Target, a transcriptional regulator of the Spx/MgsR family from Gammaproteobacteria: MTITLYGINNCDTVKKAMKWLDNAGIEYTFHDYKKAGLSESLFDEFASNIALDVLINKRSTTYRNLSDDVKAQFSLSTITPEVLAQPTLLKRPIMHMNGNYKVGFKAADYQEYFDNA

Starting binder, a 118-residue nanobody: QVKLEESGGGLVQAGGSLRLSCAASGSTLSSYIIGWFRQAPGKEREFVADIDWSSGSTYYADSVKGRFTIYRDNYKNTVYLQMNSLKPEDTAVYYCNAYDEDSQEEYWGQGTQVTVSS

In silico complex, binder last:
Amino acid sequence: MTITLYGINNCDTVKKAMKWLDNAGIEYTFHDYKKAGLSESLFDEFASNIALDVLINKRSTTYRNLSDDVKAQFSLSTITPEVLAQPTLLKRPIMHMNGNYKVGFKAADYQEYFDNA
Amino acid sequence: QVKLEESGGGLVQAGGSLRLSCAASGSTLSSYIIGWFRQAPGKEREFVADIDWSSGSTYYADSVKGRFTIYRDNYKNTVYLQMNSLKPEDTAVYYCNAYDEDSQEEYWGQGTQVTVSS
Repeated sequence: MTITLYGINNCDTVKKAMKWLDNAGIEYTFHDYKKAGLSESLFDEFASNIALDVLINKRSTTYRNLSDDVKAQFSLSTITPEVLAQPTLLKRPIMHMNGNYKVGFKAADYQEYFDNA
Repeated sequence: QVKLEESGGGLVQAGGSLRLSCAASGSTLSSYIIGWFRQAPGKEREFVADIDWSSGSTYYADSVKGRFTIYRDNYKNTVYLQMNSLKPEDTAVYYCNAYDEDSQEEYWGQGTQVTVSS
């Protein structure tokens, strides 16, 4: 089983996800997309597997400060340049496991997934 | 981490006013957006208004613009929703919500009932 956790190392929720996986004895790779950068190919992979409304954090101040044109024409083509410039527009963490993606962290959701694996 | 305690709900006649309060405790609020959602019977929970704690920037649903005002008291760690010109369609359970931009975690209060009679 190959598990990759994507996020930003200093984010409390990302740290909670890593600690949960560590305590459960689950091996994973962590990819810090702020430190290593967020490539267009990585974002395209996320967008191909995760609905854009789930993937993009519209609640964030970063999103609300985007131009009215970008927000009114919300689509992959309009949001991609903004996400690459400001990766904090992505919800985090993102966990890839066995071709599936999980956005965000709740211990109960992780427990349920791995109990059924 | 943050705990939210709502108050100020009740019964009011159409055209009247109420002020809701949401006291936040257990965390520093500087990275939080705090505000209100509401849920009427048989409907989905909907956004009402929120405020960015650090900047004071506010955001309102179209249905409440001009009638509702959200503001904060930094010393009391409390967010207020002043609701004026209330209509029967404003009847709902109002939930305080805190969203931490840094962790992207979301926290909910228990809700307070607002009933607007005609």

The site mixes loops and helices. The target's Arg59 and Arg64 meet acidic and aromatic nanobody side chains, while CDR3 runs past the target's Thr61, Arg92, Thr13 and Lys16. Numbering is sequential along each chain, not by an antibody scheme.

Every structure and outcome here is a computed prediction, and none is measured. Each variant swaps nanobody residues in the template, the best design so far, and is compared with it.

## Variant 1: position 102

Tryptophan in place of Asp102, in CDR3, is predicted to be helpful. Aspartate offers only a backbone hydrogen bond to the target's Arg92. Tryptophan keeps it and lays its broad ring against the target's Ile8, Asn10, Cys11 and Arg92, plausibly outweighing the Arg92 contacts lost by the nanobody's Glu101 and Gln104. This becomes the template.

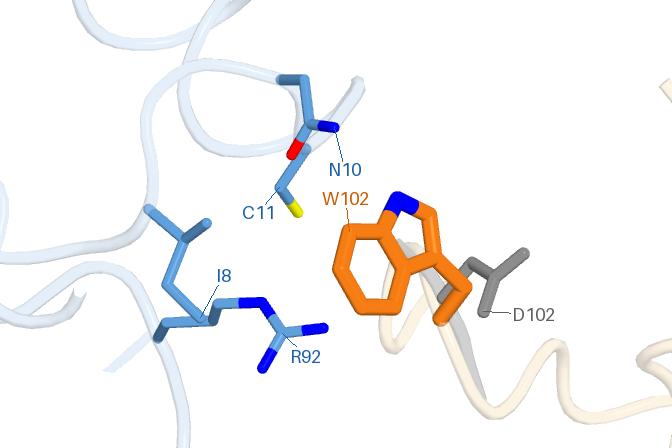
Tryptophan (new, orange) in place of Asp102 (old, gray), with target Ile8, Asn10, Cys11 and Arg92 in blue. Throughout, dashed lines are the polar contacts of just the one model drawn; a bond that most other predictions lack is treated as absent in the text.

## Variant 2: position 59

Threonine in place of Tyr59, in CDR2, is computed to be strongly unfavorable. The tyrosine rests against the target's Arg64, and without it no reliable binding pose emerges. Threonine is probably too short to replace that ring.

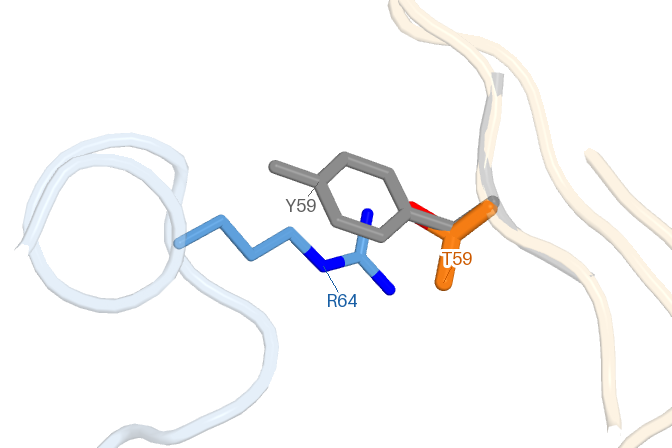
Threonine in place of Tyr59, overlaid on the template's pose, with target Arg64.

## Variant 3: positions 97 and 99

Aspartate in place of Asn97, with glutamine in place of Tyr99, is expected to reduce affinity sharply. In the template, these CDR3 residues both touch the target's Arg59, by hydrogen bond and packing respectively, and Tyr99 also hydrogen-bonds to target Asn57. The variant cannot be placed confidently, and either swap could be responsible.

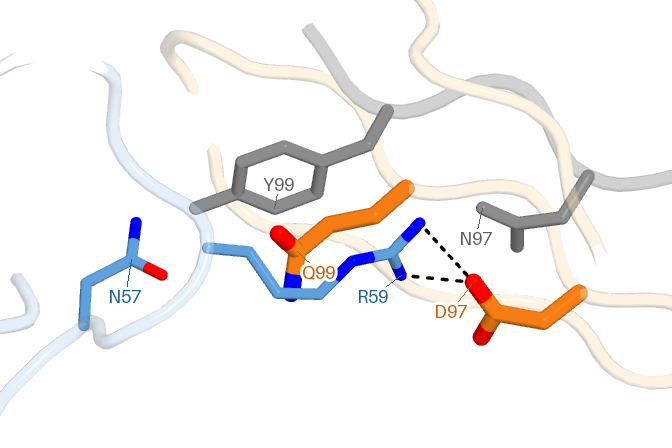
Aspartate in place of Asn97 and glutamine in place of Tyr99, with target Asn57 and Arg59.

## Variant 4: positions 59 and 99

With leucine in place of Tyr59 and arginine in place of Tyr99, the predicted effect is strongly negative. The rings lying against the target's Arg64 and Arg59 both go, and no dependable pose remains. The added positive charge may also repel this basic patch.

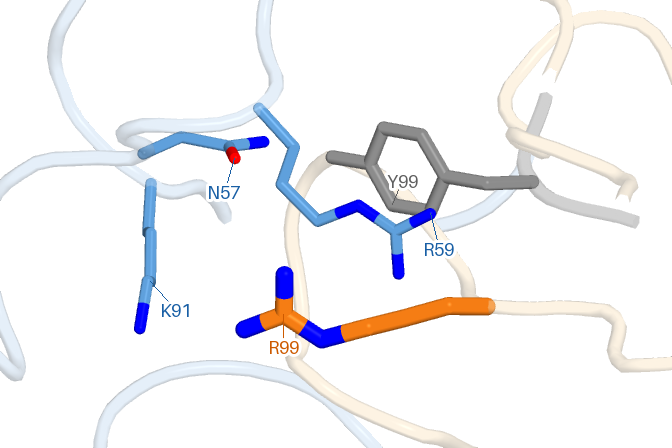
Arginine in place of Tyr99, with target Asn57, Arg59 and Lys91.

## Variant 5: position 102

Asparagine in place of Trp102 is predicted to be harmless, with no clear gain. The ring's packing disappears, but the backbone bond to target Arg92 stays, and the nanobody's Glu101 and Gln104 regain their contacts with that arginine, perhaps compensating. The template keeps tryptophan.

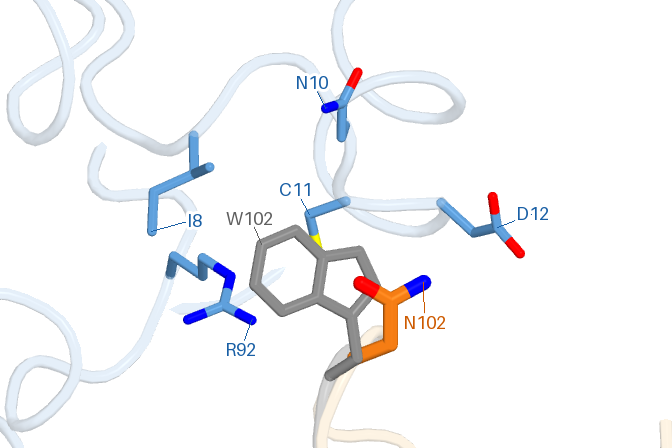
Asparagine in place of Trp102, with target Ile8, Asn10, Cys11, Asp12 and Arg92.

## Variant 6: positions 33 and 102

Serine in place of Ile33, together with aspartate in place of Trp102, is heavily disfavored by the calculation. Ile33, in CDR1, only grazes the target's Arg59, while Trp102 covers the patch around target Cys11. Shrinking both removes nonpolar surface, which may be why the pose becomes uncertain.

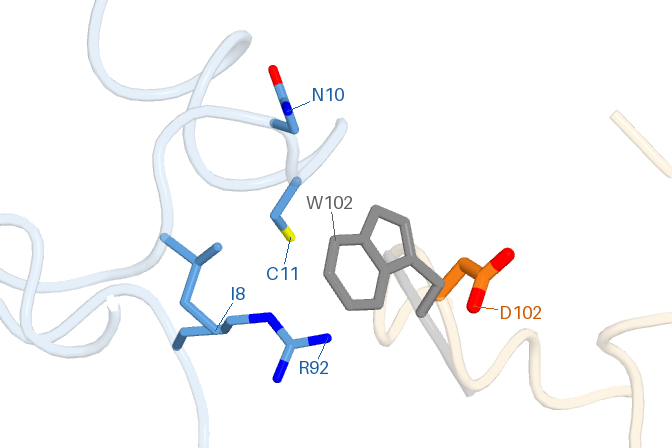
Aspartate in place of Trp102, with target Ile8, Asn10, Cys11 and Arg92.

## Variant 7: position 105

Histidine in place of Glu105, in CDR3, is predicted to be harmful. Glutamate hydrogen-bonds to the target's Thr13 and forms a salt bridge with its Lys16, whereas histidine merely brushes target Thr13 and Phe105. The nanobody's Trp102 gains a bond to the target's Asn10 backbone, but its framework residue Phe37 loses contact with target Arg59, suggesting a wider shift.

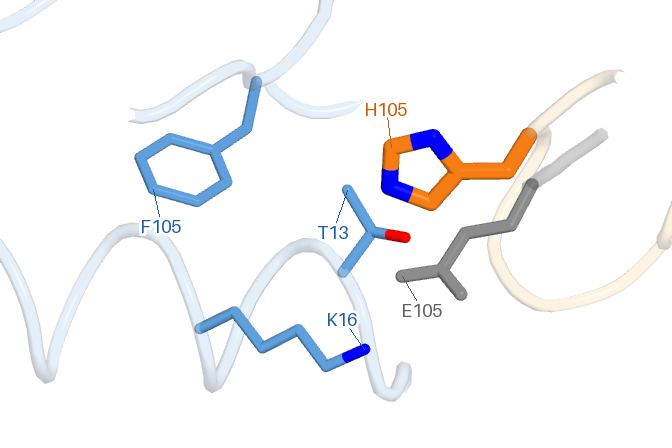
Histidine in place of Glu105, with target Thr13, Lys16 and Phe105.

## Variant 8: positions 50 and 52

Asparagine in place of Asp50 and tyrosine in place of Asp52, both in CDR2, are computed to be very unfavorable, leaving no trustworthy pose. Asp52 has no stable target contact in the template, but Asp50 forms salt bridges with the target's Arg59 and Arg64. Neutralizing it is the likelier cause, though the bulky tyrosine could contribute.

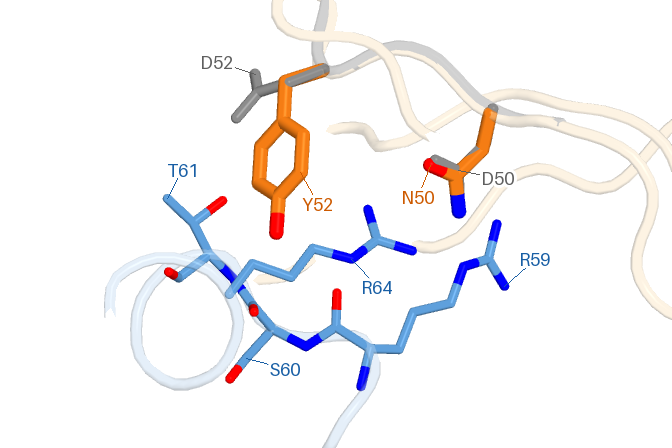
Asparagine in place of Asp50 and tyrosine in place of Asp52, overlaid on the template's pose, with target Arg59, Ser60, Thr61 and Arg64.

## Variant 9: positions 102 and 106

For aspartate in place of Trp102 and glutamine in place of Glu106, the predicted effect is about neutral. The tryptophan's packing and the glutamate's salt bridge to target Arg59 fade to light touches, while the nanobody's Glu101 recovers its backbone bond to target Arg92. These contacts do not explain why so little changes. The template stands.

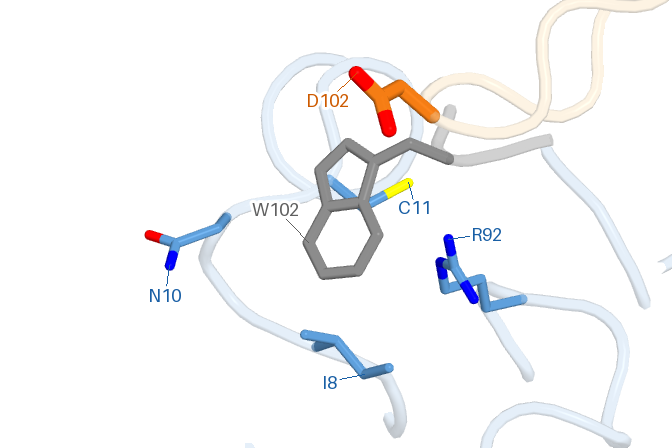
Aspartate in place of Trp102, with target Ile8, Asn10, Cys11 and Arg92.

## Variant 10: positions 103 and 105

Alanine in place of Ser103, with leucine in place of Glu105, is expected to leave affinity roughly unchanged. Alanine preserves the backbone hydrogen bond to target Thr13, which needs no hydroxyl. Leucine only skims target Thr13 and Lys16, so losing the salt bridge seems insufficient to explain the histidine result. Neither swap is kept.

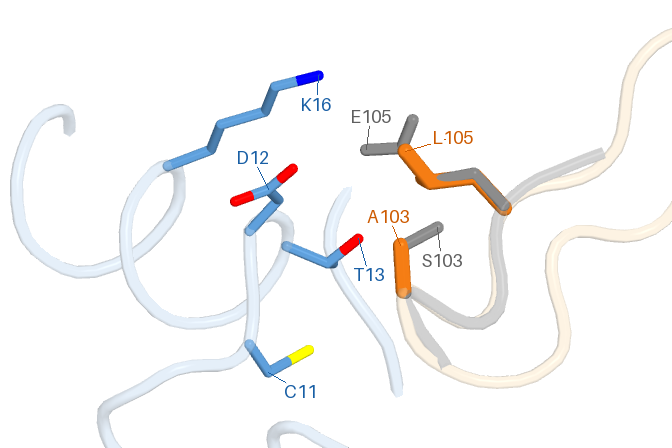
Alanine in place of Ser103 and leucine in place of Glu105, with target Cys11, Asp12, Thr13 and Lys16.

## Variant 11: positions 50 and 102

The calculation strongly disfavors phenylalanine in place of both Asp50 and Trp102, and yields no convincing pose. Since position 102 tolerates even asparagine, suspicion falls on position 50, where a bulky neutral ring cannot make the salt bridges to the target's two arginines.

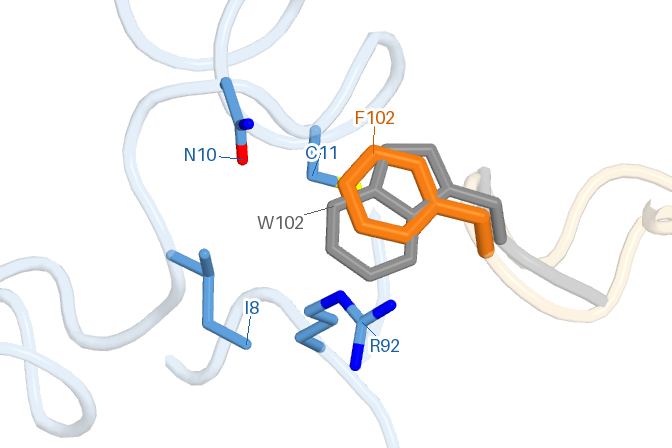
Phenylalanine in place of Trp102, with target Ile8, Asn10, Cys11 and Arg92.

## Variant 12: positions 59 and 103

Serine in place of Tyr59, plus glycine in place of Ser103, is predicted to be very harmful. Again the ring against target Arg64 is gone and the pose is unresolved. Glycine may also loosen the backbone that bonds to target Thr13.

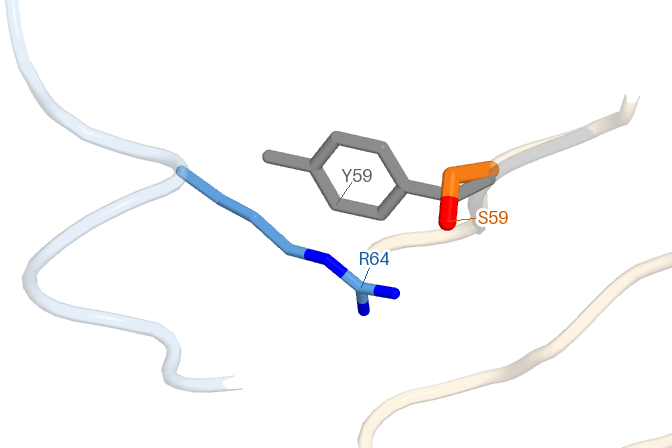
Serine in place of Tyr59, overlaid on the template's pose, with target Arg64.

## Variant 13: positions 33 and 52

Tyrosine in place of Ile33 and leucine in place of Asp52 are expected to enhance affinity greatly. Where isoleucine hardly reaches target Arg59, tyrosine hydrogen-bonds to target Thr61 and lies against Arg64. Leucine adds only a faint touch on Thr61, and the nanobody's Trp102 leaves target Asn10. The contacts point to tyrosine, but the swaps are not tested separately. Both enter the template.

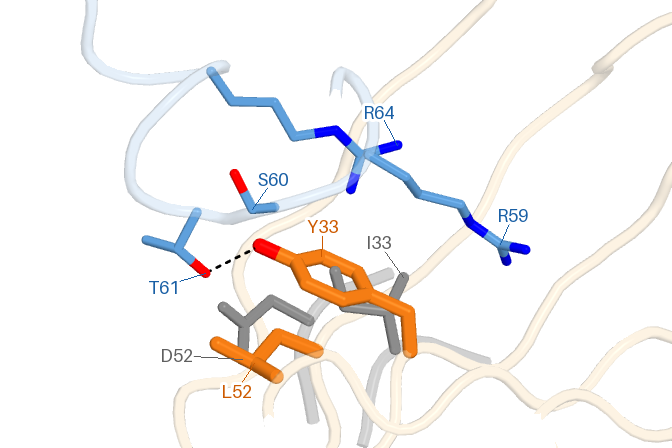
Tyrosine in place of Ile33 and leucine in place of Asp52, with target Arg59, Ser60, Thr61 and Arg64.

## Variant 14: positions 102 and 103

Aspartate in place of Trp102, with threonine in place of Ser103, is computed to be markedly unfavorable. Both backbone bonds survive, and the nanobody's Gln104 regains target Arg92, but the ring's packing is lost and threonine presses on target Asp12. Either the missing ring or the branched side chain could be costly.

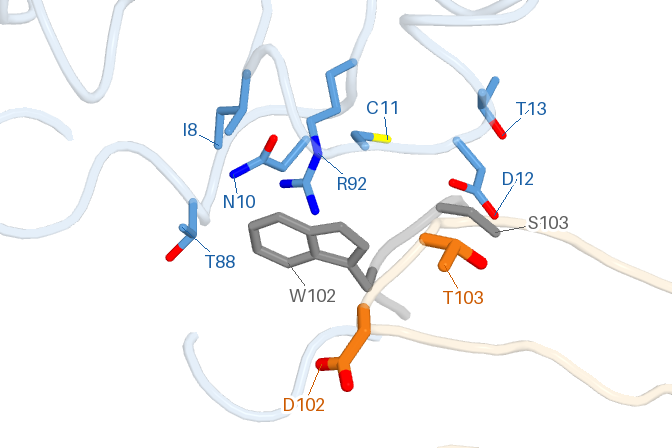
Aspartate in place of Trp102 and threonine in place of Ser103, with target residues including Cys11, Asp12, Thr13 and Arg92.

## Variant 15: positions 33 and 50

Phenylalanine in place of Tyr33 and glutamine in place of Asp50 have a large negative predicted effect. The pair removes both the hydroxyl available to target Thr61 and the charge bridging target Arg59 and Arg64. No credible pose is found, as with every swap of Asp50 so far.

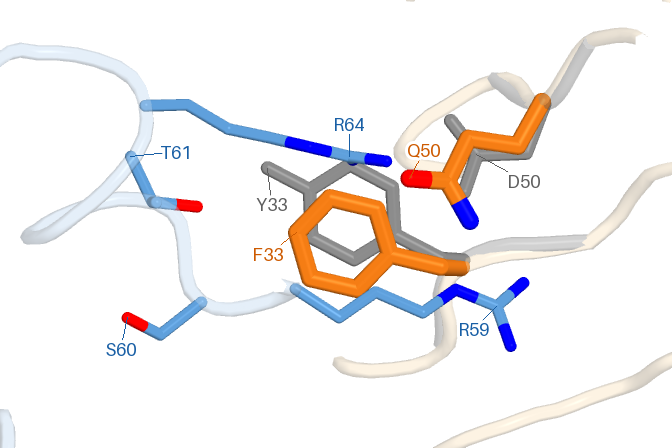
Phenylalanine in place of Tyr33 and glutamine in place of Asp50, overlaid on the template's pose, with target Arg59, Ser60, Thr61 and Arg64.

## Variant 16: position 103

Valine in place of Ser103 is strongly disfavored by the calculation. It keeps the backbone bond to target Thr13 and contacts Asp12, but the neighboring nanobody residue Trp102 loses its packing on target Ile8, Cys11 and Arg92. Valine, branched like threonine, may push the loop out of position.

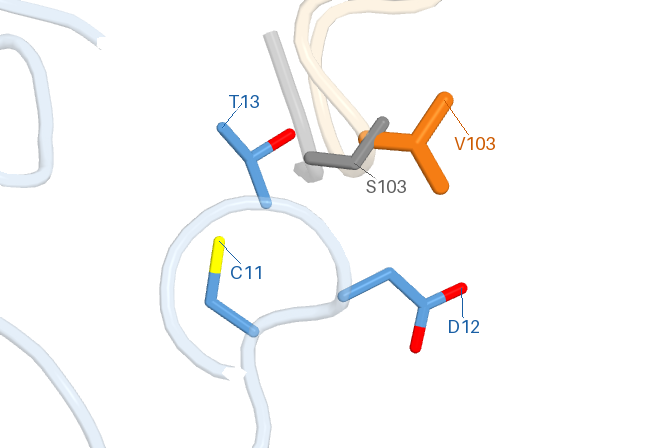
Valine in place of Ser103, with target Cys11, Asp12 and Thr13.

## Variant 17: position 31

Threonine in place of Ser31, in CDR1, is predicted to be harmless but no improvement. Neither residue holds a contact with the target, although the nanobody's Trp102 regains target Asn10. Serine stays.

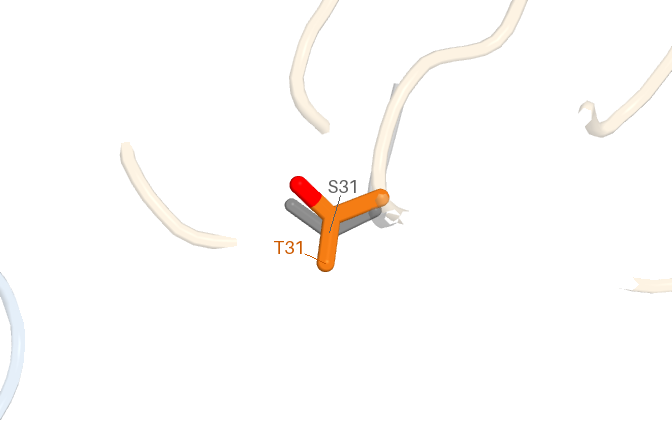
Threonine in place of Ser31, with no target residue near enough to draw.

## Variant 18: positions 33 and 101

Tryptophan in place of Tyr33, with aspartate in place of Glu101, is computed to be favorable. Tryptophan retains the hydrogen bond to target Thr61 and the contact with Arg64, and additionally packs against Thr61. The shorter aspartate keeps glutamate's packing and hydrogen bonds to that threonine's side chain and backbone. A snugger fit is plausible, though credit belongs to the pair, which joins the template.

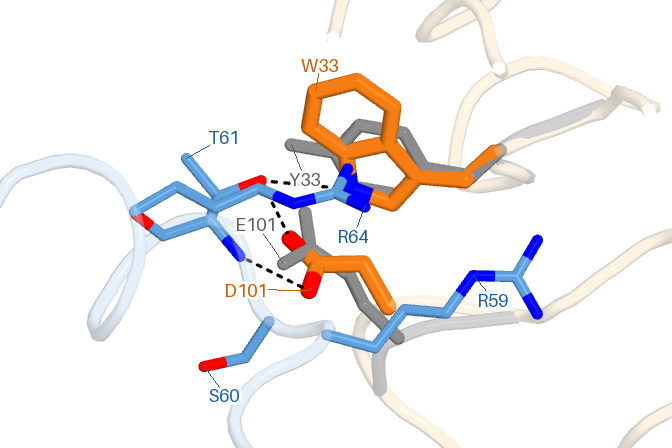
Tryptophan in place of Tyr33 and aspartate in place of Glu101, with target Arg59, Ser60, Thr61 and Arg64.

## Variant 19: positions 103 and 106

Valine in place of Ser103 and glutamine in place of Glu106 are expected to reduce affinity substantially. Valine again meets target Asp12, the salt bridge to target Arg59 becomes a hydrogen bond, and the nanobody's Asp101 shifts its packing from target Thr61 to Ser60. Valine is the likelier cause, given its earlier effect alone.

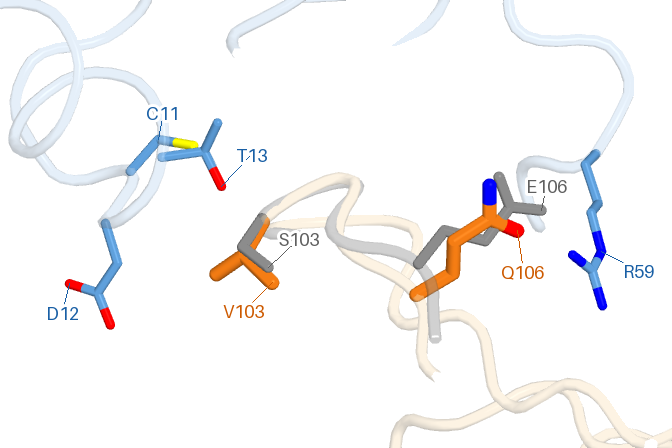
Valine in place of Ser103 and glutamine in place of Glu106, with target Cys11, Asp12, Thr13 and Arg59.

## What the target wants

The best design is variant 18, carrying Trp33, Leu52, Asp101 and Trp102. It is predicted to bind far better than the start, with moderate confidence in the modelled interface.

Final sequence: QVKLEESGGGLVQAGGSLRLSCAASGSTLSSYWIGWFRQAPGKEREFVADILWSSGSTYYADSVKGRFTIYRDNYKNTVYLQMNSLKPEDTAVYYCNAYDDWSQEEYWGQGTQVTVSS

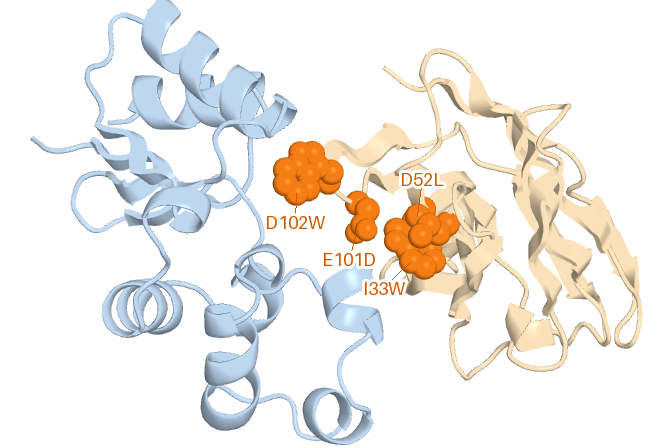
The final complex, target pale blue and nanobody pale orange, with side chains that differ from the start as orange spheres.

The predictions favor an acid and aromatic rings around the target's Arg59 and Arg64. On the nanobody, that means Asp50 bridging both arginines, Tyr59 against Arg64, and Asn97 and Tyr99 at Arg59, although only Tyr59 is tested alone. Target Thr61 suits a large hydrogen-bonding aromatic at nanobody position 33 and an acid at 101.

Further along CDR3, the predictions favor tryptophan at 102, with asparagine comparable in an earlier template, and a small residue at 103, serine or alanine. The salt bridges from Glu105 and Glu106 appear more negotiable. The swaps to avoid, by these calculations, are those that neutralize Asp50, remove either tyrosine ring at 59 or 99, add a branched side chain at 103, or put histidine at 105.